# Side-chain swaps in a nanobody against a sulfur carrier protein

An exposed strand beside a helix poses a mixed chemical problem: backbone groups need hydrogen bonds, hydrocarbon side chains need shelter from water, and nearby charges are costly to bury. A nanobody faced such a site on the molybdopterin synthase sulfur carrier subunit of a Chloroflexota bacterium.

Target sequence: MFSVKIIFFSILREKLNLREIFIECEKNTTLIQAIEILQKQIDIADYDLKSCMFAVNQKYVENSYILNENDEIAVIPPVSGGSNIIE

Starting nanobody: QLQLVESGGGLVQAGGSLRLSCTASGRSVIMGWFRQGPGKEREFVARINVYSGSTYYADSVKGRFTISRDNAKNTLYLQMNSLKSEDTAVYYCAASLSISASPNVIYDSWGKGTRVTVSS

Backbone model:
């Protein structure tokens, strides 16, 4: 088991009232598997995390990216109404 | 780390009821109760997922204890009914900002505890 950090931004941070959490991962856990764990445990009934963009250590990656210990995953919800949201 | 402060402990007769409270300095994903009886190791009592509302109880308290939470106040409760002398312990509030696919929870914040004494 190893730990990775999930960082929430924008409307998602507000809906959860959380800035960040940790996911305890088994070896060879992919980004999409971690997001599935997150979706099941933090049930945001009206929100699909798969509609977000994800960056690992400030770089966009594929869903099949294999996570490493201490990776930081940014969950970036889509910009609504054509406005940019910067935090 | 969250700051967790328990309250509501005291002396109660066997068969009686008591409600423990725990105020947290912020939100977490999992909150739970543990207890440590005289000369015993700390043991799990109950936990709740703050978002899903899912609960889990140790067999020794199932049906007698109810864990609940007030999300607006970041306050965790443990309603203890049908108390037995074996329930005498220091009760600890715990919280976790970690999740996993595993049923095991890693608690990263702990309170100082509140004492419950059940007299016969």

All structures and outcomes here were computed, and none was tested at the bench. Residues are numbered sequentially along each chain, not by an antibody scheme. Each swap was made in the incumbent, the best design so far, and judged against it.

## Round 1: p.Ile99Tyr

The binder's Ile99 nestled among target residues Ile21, Ile23, Ile37, Leu38 and Gln41, and its backbone paired with that of Phe22 and Glu24. When p.Ile99Tyr was introduced, predicted binding was greatly weakened.

No reliable pose emerged, and the starting design stayed. The hollow between strand and helix probably could not accommodate a long aromatic side chain.

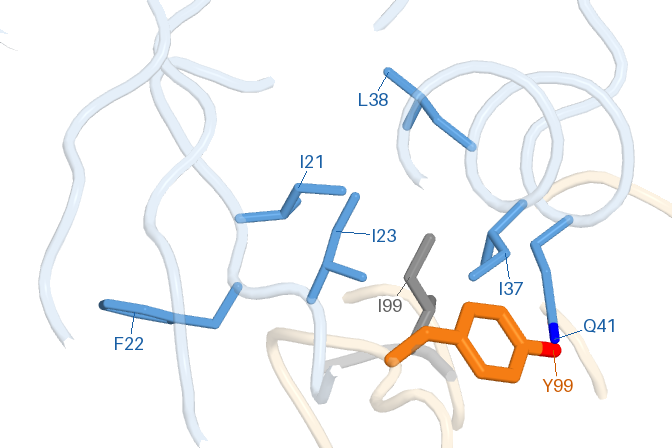
The p.Ile99Tyr variant laid onto the earlier pose, with the old side chain gray, the new one orange, and target residues Ile21, Phe22, Ile23, Ile37, Leu38 and Gln41 blue. Here and below, any dashes link polar atoms that lie close in one sampled model; some don't hold up in repeat predictions, and the text doesn't count them.

## Round 2: p.Tyr51Ile

The binder's Tyr51 lay against the target's Leu16, Leu18 and Ile42 and hydrogen-bonded to the Leu16 backbone. My read on p.Tyr51Ile was a probable loss in predicted affinity.

The variant could not be placed with confidence and was dropped. Isoleucine kept the hydrophobic character, so tyrosine's reach or hydroxyl may have been what was missing.

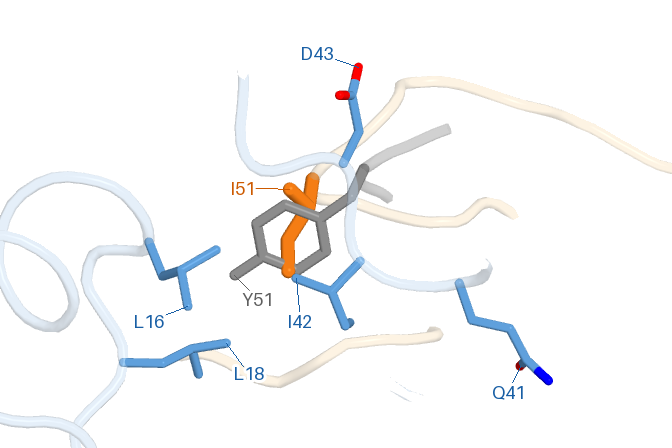
The p.Tyr51Ile swap beside target residues Leu16, Leu18, Gln41, Ile42 and Asp43.

## Round 3: p.Ser98Tyr

Ser98, in the binder's long third antigen-binding loop, only grazed the target's Phe22 and Glu24. Carrying p.Ser98Tyr, the binder formed a modelled interaction far stronger than the incumbent's.

Tyr98 rested against both residues, although the binder's Ser100 lost its contact with Glu24. The broad ring probably covered strand surface that serine had left exposed. This variant became the incumbent.

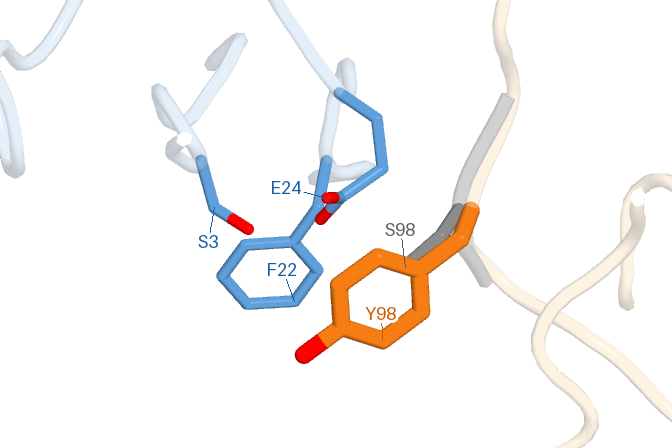
The p.Ser98Tyr swap with target residues Ser3, Phe22 and Glu24.

## Round 4: p.Ser100Trp

The binder's Ser100 hydrogen-bonded through its backbone to the target's Gln41. Under p.Ser100Trp, interaction with the target was predicted to be strongly disfavoured.

No dependable pose was found, and serine stayed. The bulky indole may have crowded this part of the loop.

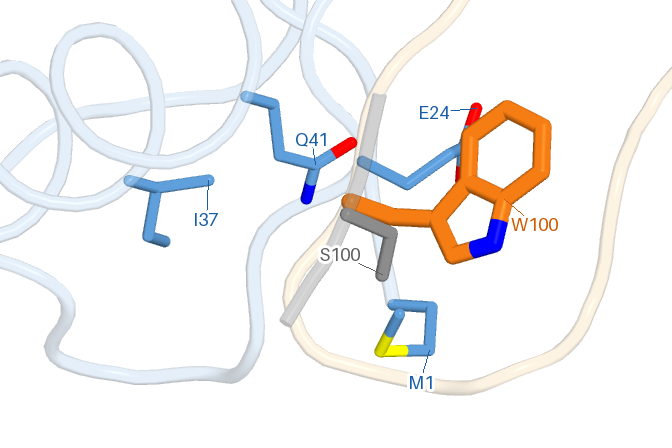
The p.Ser100Trp swap with target residues Met1, Glu24, Ile37 and Gln41.

## Round 5: p.Ile106Arg

The binder's Ile106 set a hydrocarbon side chain against the target's acidic Glu24. When p.Ile106Arg entered the incumbent, predicted binding improved.

Arg106 kept that contact and added a salt bridge to Glu24, which the binder's Ser100 also touched again. Arginine probably suited the spot because it offered both a chain for packing and a complementary charge. The new incumbent carried p.Ser98Tyr + p.Ile106Arg.

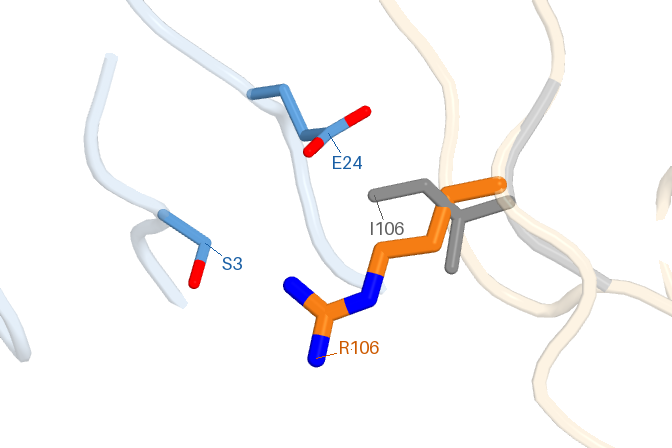
The p.Ile106Arg swap near target residues Ser3 and Glu24.

## Round 6: p.Ile99Gln

The binder's Ile99 still occupied the hollow lined by the target's Ile21, Ile23, Ile37, Leu38 and Gln41. I read p.Ile99Gln as a probable large loss in computed affinity.

The variant had no trustworthy pose and was discarded. A polar amide would likely have paid to shed water among these mostly greasy neighbours. Together with the tyrosine result, this suggested that both shape and hydrophobicity mattered.

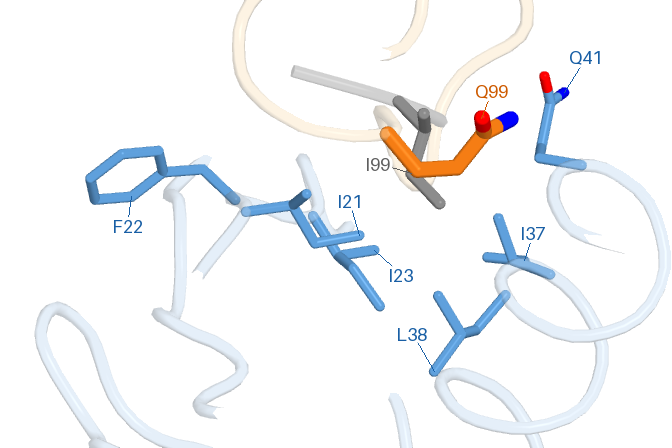
The p.Ile99Gln variant laid onto the earlier pose, among target residues Ile21, Phe22, Ile23, Ile37, Leu38 and Gln41.

## Round 7: p.Val29Asp

Val29, in the binder's first antigen-binding loop, leaned on the target's Ile42. With p.Val29Asp, the modelled interaction was far weaker than the incumbent's.

The binder's placement became uncertain, and valine stayed. Pressing a carboxylate against a nonpolar patch was the likely penalty.

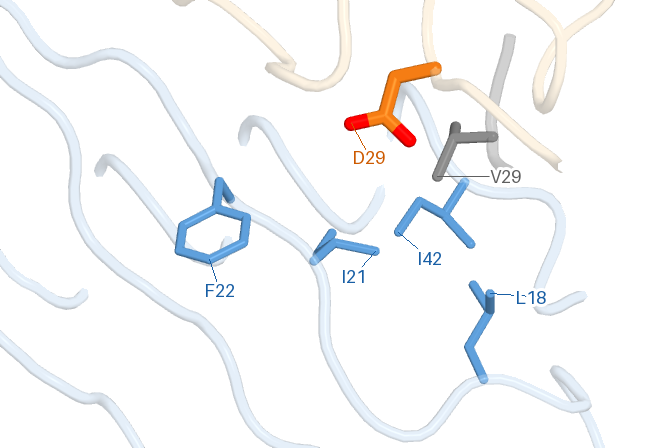
The p.Val29Asp swap with target residues Leu18, Ile21, Phe22 and Ile42.

## Round 8: p.Ser100Lys

In the incumbent, Ser100 sat against the target's Glu24. Under p.Ser100Lys, binding was expected to be heavily disfavoured.

Lys100 kept the contact and even formed a salt bridge with Glu24, so the contacts did not explain its rejection. Possibly the longer chain was costly to accommodate, while its charge added little with the binder's Arg106 already serving that glutamate.

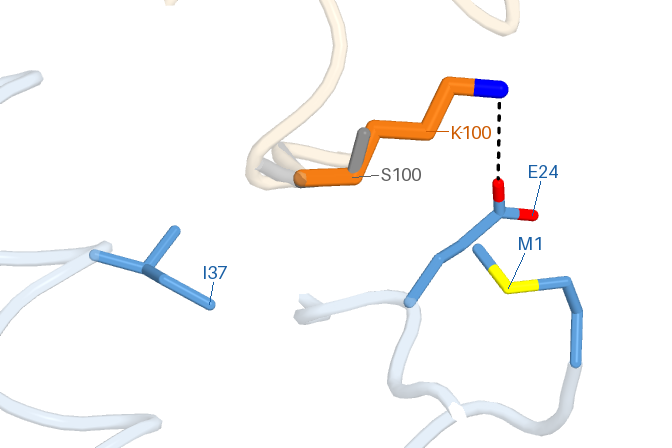
The p.Ser100Lys swap with target residues Met1, Glu24 and Ile37.

## Round 9: p.Ser100Val

The binder's Ser100, still touching the target's Glu24, was next exchanged for a branched, nonpolar residue. When p.Ser100Val was introduced, predicted binding fell sharply.

Val100 touched Glu24 and made a backbone hydrogen bond to the target's Gln41. Elsewhere, binder Ile99 traded target Ile23 for Ile42, binder Asn49 lost its hydrogen bond to the Gln41 side chain, and binder Arg27 left target Leu18. Even modest extra bulk seemed to shift the interface, and serine was retained.

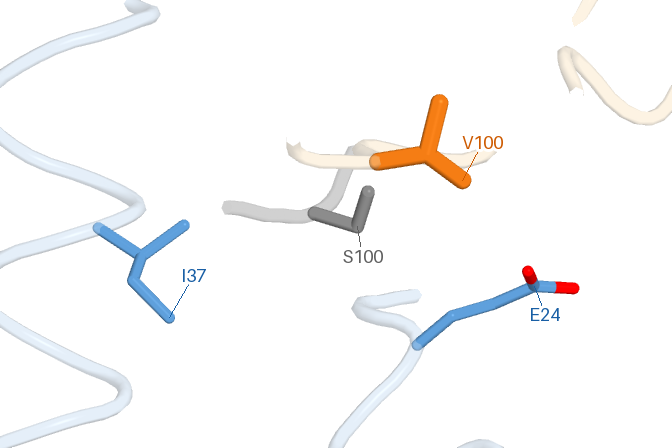
The p.Ser100Val swap beside target residues Glu24 and Ile37.

## Round 10: p.Ala101Gly

The binder's Ala101 met Ile37 on the target's helix. My read on p.Ala101Gly was probably no real difference in predicted affinity.

Gly101 only brushed Ile37, and the binder's Arg27 lost its hydrogen bond to the target's Leu16 backbone. Neither contact appeared to contribute much. With no gain, the incumbent stood.

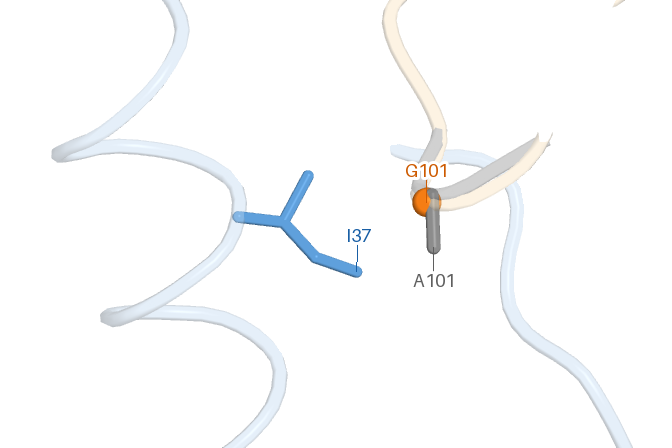
The p.Ala101Gly swap next to target residue Ile37.

## Round 11: p.Tyr98Asn

The binder's Tyr98 covered the target's Phe22 and Glu24. Carrying p.Tyr98Asn, the binder made a much weaker computed interaction than the incumbent.

Asn98 scarcely reached either residue, and the binder's Arg106 lost its close packing against Glu24. A short amide apparently could not replace the ring's surface, so tyrosine stayed.

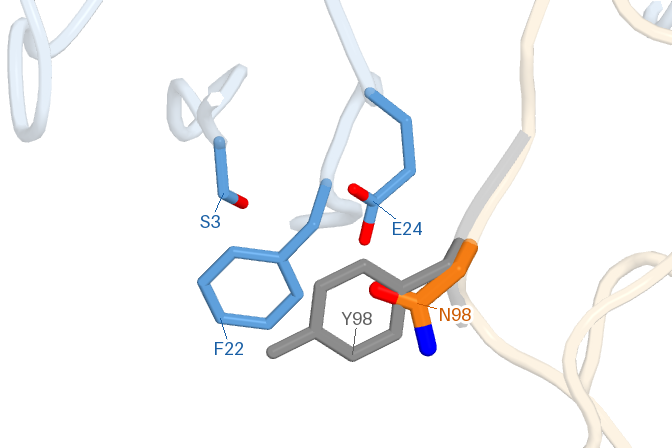
The p.Tyr98Asn swap with target residues Ser3, Phe22 and Glu24.

## Round 12: p.Leu97Val

The binder's Leu97 was hydrogen-bonded, backbone to backbone, with the target's Phe22. Under p.Leu97Val, the interaction was predicted to be disfavoured.

Val97 preserved that bond and added contacts with the target's Ile21 and Phe22, which left the loss unexplained. Branching close to the backbone may have suited the loop less well. Leucine was kept.

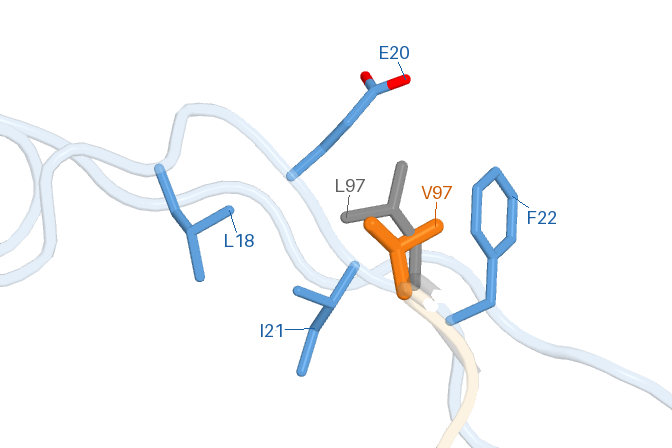
The p.Leu97Val swap with target residues Leu18, Glu20, Ile21 and Phe22.

## Round 13: p.Ile30Pro

The binder's Ile30 made only glancing contact with the target's Gln41. When p.Ile30Pro went into the incumbent, modelled binding was greatly weakened.

Pro30 had no consistent contact with the target and was rejected. So slight a change in contacts hardly explained the loss. Proline restricts the backbone and lacks an amide hydrogen, so it may have distorted the nanobody itself.

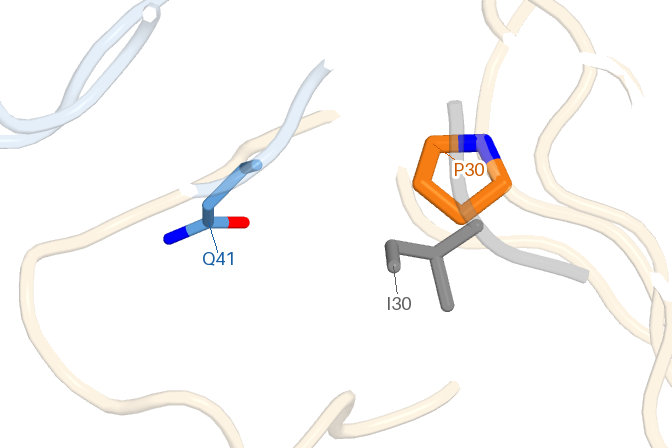
The p.Ile30Pro swap near target residue Gln41.

## Round 14: p.Val29Leu

The binder's Val29, resting on the target's Ile42, was exchanged for a longer hydrophobic residue. I read p.Val29Leu as a probable loss in predicted affinity.

Leu29 contacted the target's Leu18 and Ile21 instead of Ile42, and was not kept. Considered alongside aspartate, it suggested that this position needed compactness as well as nonpolar character.

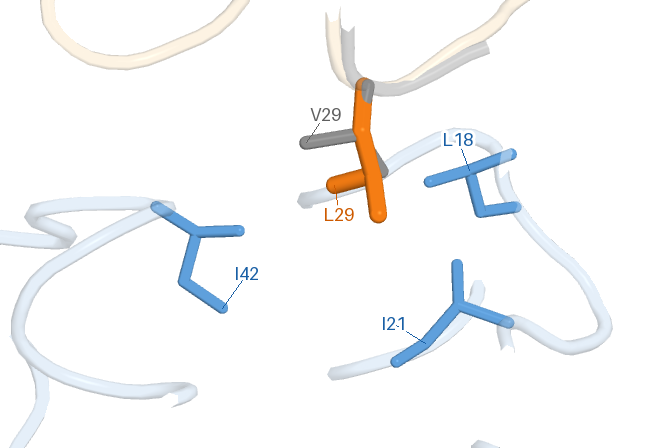
The p.Val29Leu swap with target residues Leu18, Ile21 and Ile42.

## Round 15: p.Arg27Asn

The binder's Arg27 hydrogen-bonded to the target's Leu16 backbone and lay along Leu18. With p.Arg27Asn, the modelled interaction roughly matched the incumbent's.

Asn27 bonded to the backbone of target residues Leu16 and Asn17 and nudged against the latter, while binder Leu97 gained contact with target Ile21. One set of contacts apparently substituted for another, and the incumbent remained.

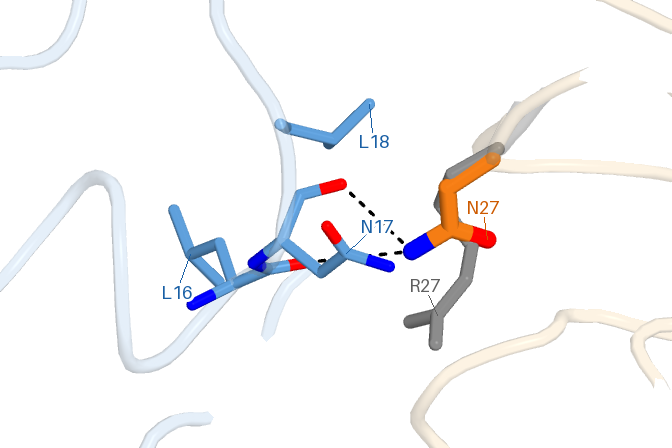
The p.Arg27Asn swap beside target residues Leu16, Asn17 and Leu18.

## Round 16: p.Tyr98Ser

The binder's Tyr98, lying across the target's Phe22 and Glu24, was returned to serine with Arg106 now present. Under p.Tyr98Ser, predicted binding was strongly disfavoured.

Ser98 made only faint contact with either residue, and the binder's Arg106 no longer fitted closely against Glu24. As asparagine had also suggested, the ring probably both covered the strand and helped seat the arginine. Tyrosine was retained.

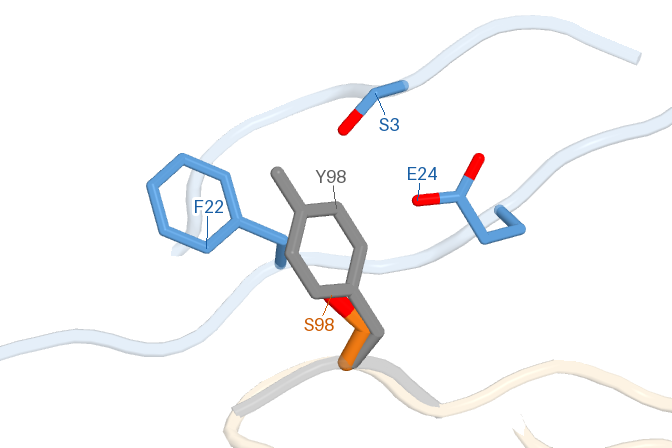
The p.Tyr98Ser swap with target residues Ser3, Phe22 and Glu24.

## The resulting design: p.Ser98Tyr + p.Ile106Arg

The best design carried p.Ser98Tyr + p.Ile106Arg. It was predicted to bind far better than the start, with a confidently modelled interface.

Final nanobody: QLQLVESGGGLVQAGGSLRLSCTASGRSVIMGWFRQGPGKEREFVARINVYSGSTYYADSVKGRFTISRDNAKNTLYLQMNSLKSEDTAVYYCAASLYISASPNVRYDSWGKGTRVTVSS

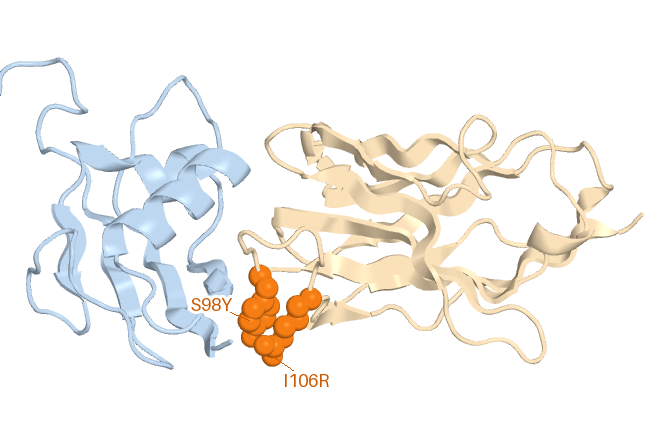
The whole final complex, with the target pale blue, the binder pale orange, and the side chains changed by p.Ser98Tyr + p.Ile106Arg as orange spheres.

## What this target wanted from a binder

The predictions favoured a loop that paired with the target's strand through the backbone of binder residues 97 and 99, with the aliphatic Ile99 filling the hollow between strand and helix. They rewarded an aromatic ring at binder position 98, over the target's Phe22 and Glu24, and a long, positively charged side chain at 106 to meet that glutamate. Around the target's Ile42, they preferred the binder's compact Val29 and its Tyr51, which combined packing with a hydrogen bond.

Binder positions 27 and 101 each tolerated the swap tried there, while serine at 100 beat every larger replacement. The predictions argued against polar or oversized residues at 99, short polar ones at 98, negative charge or extra length at 29, isoleucine at 51, valine at 97 and proline at 30. Added contacts alone were not enough: a salt bridge to the target's Glu24 accompanied a predicted gain from position 106 and a large predicted loss from position 100.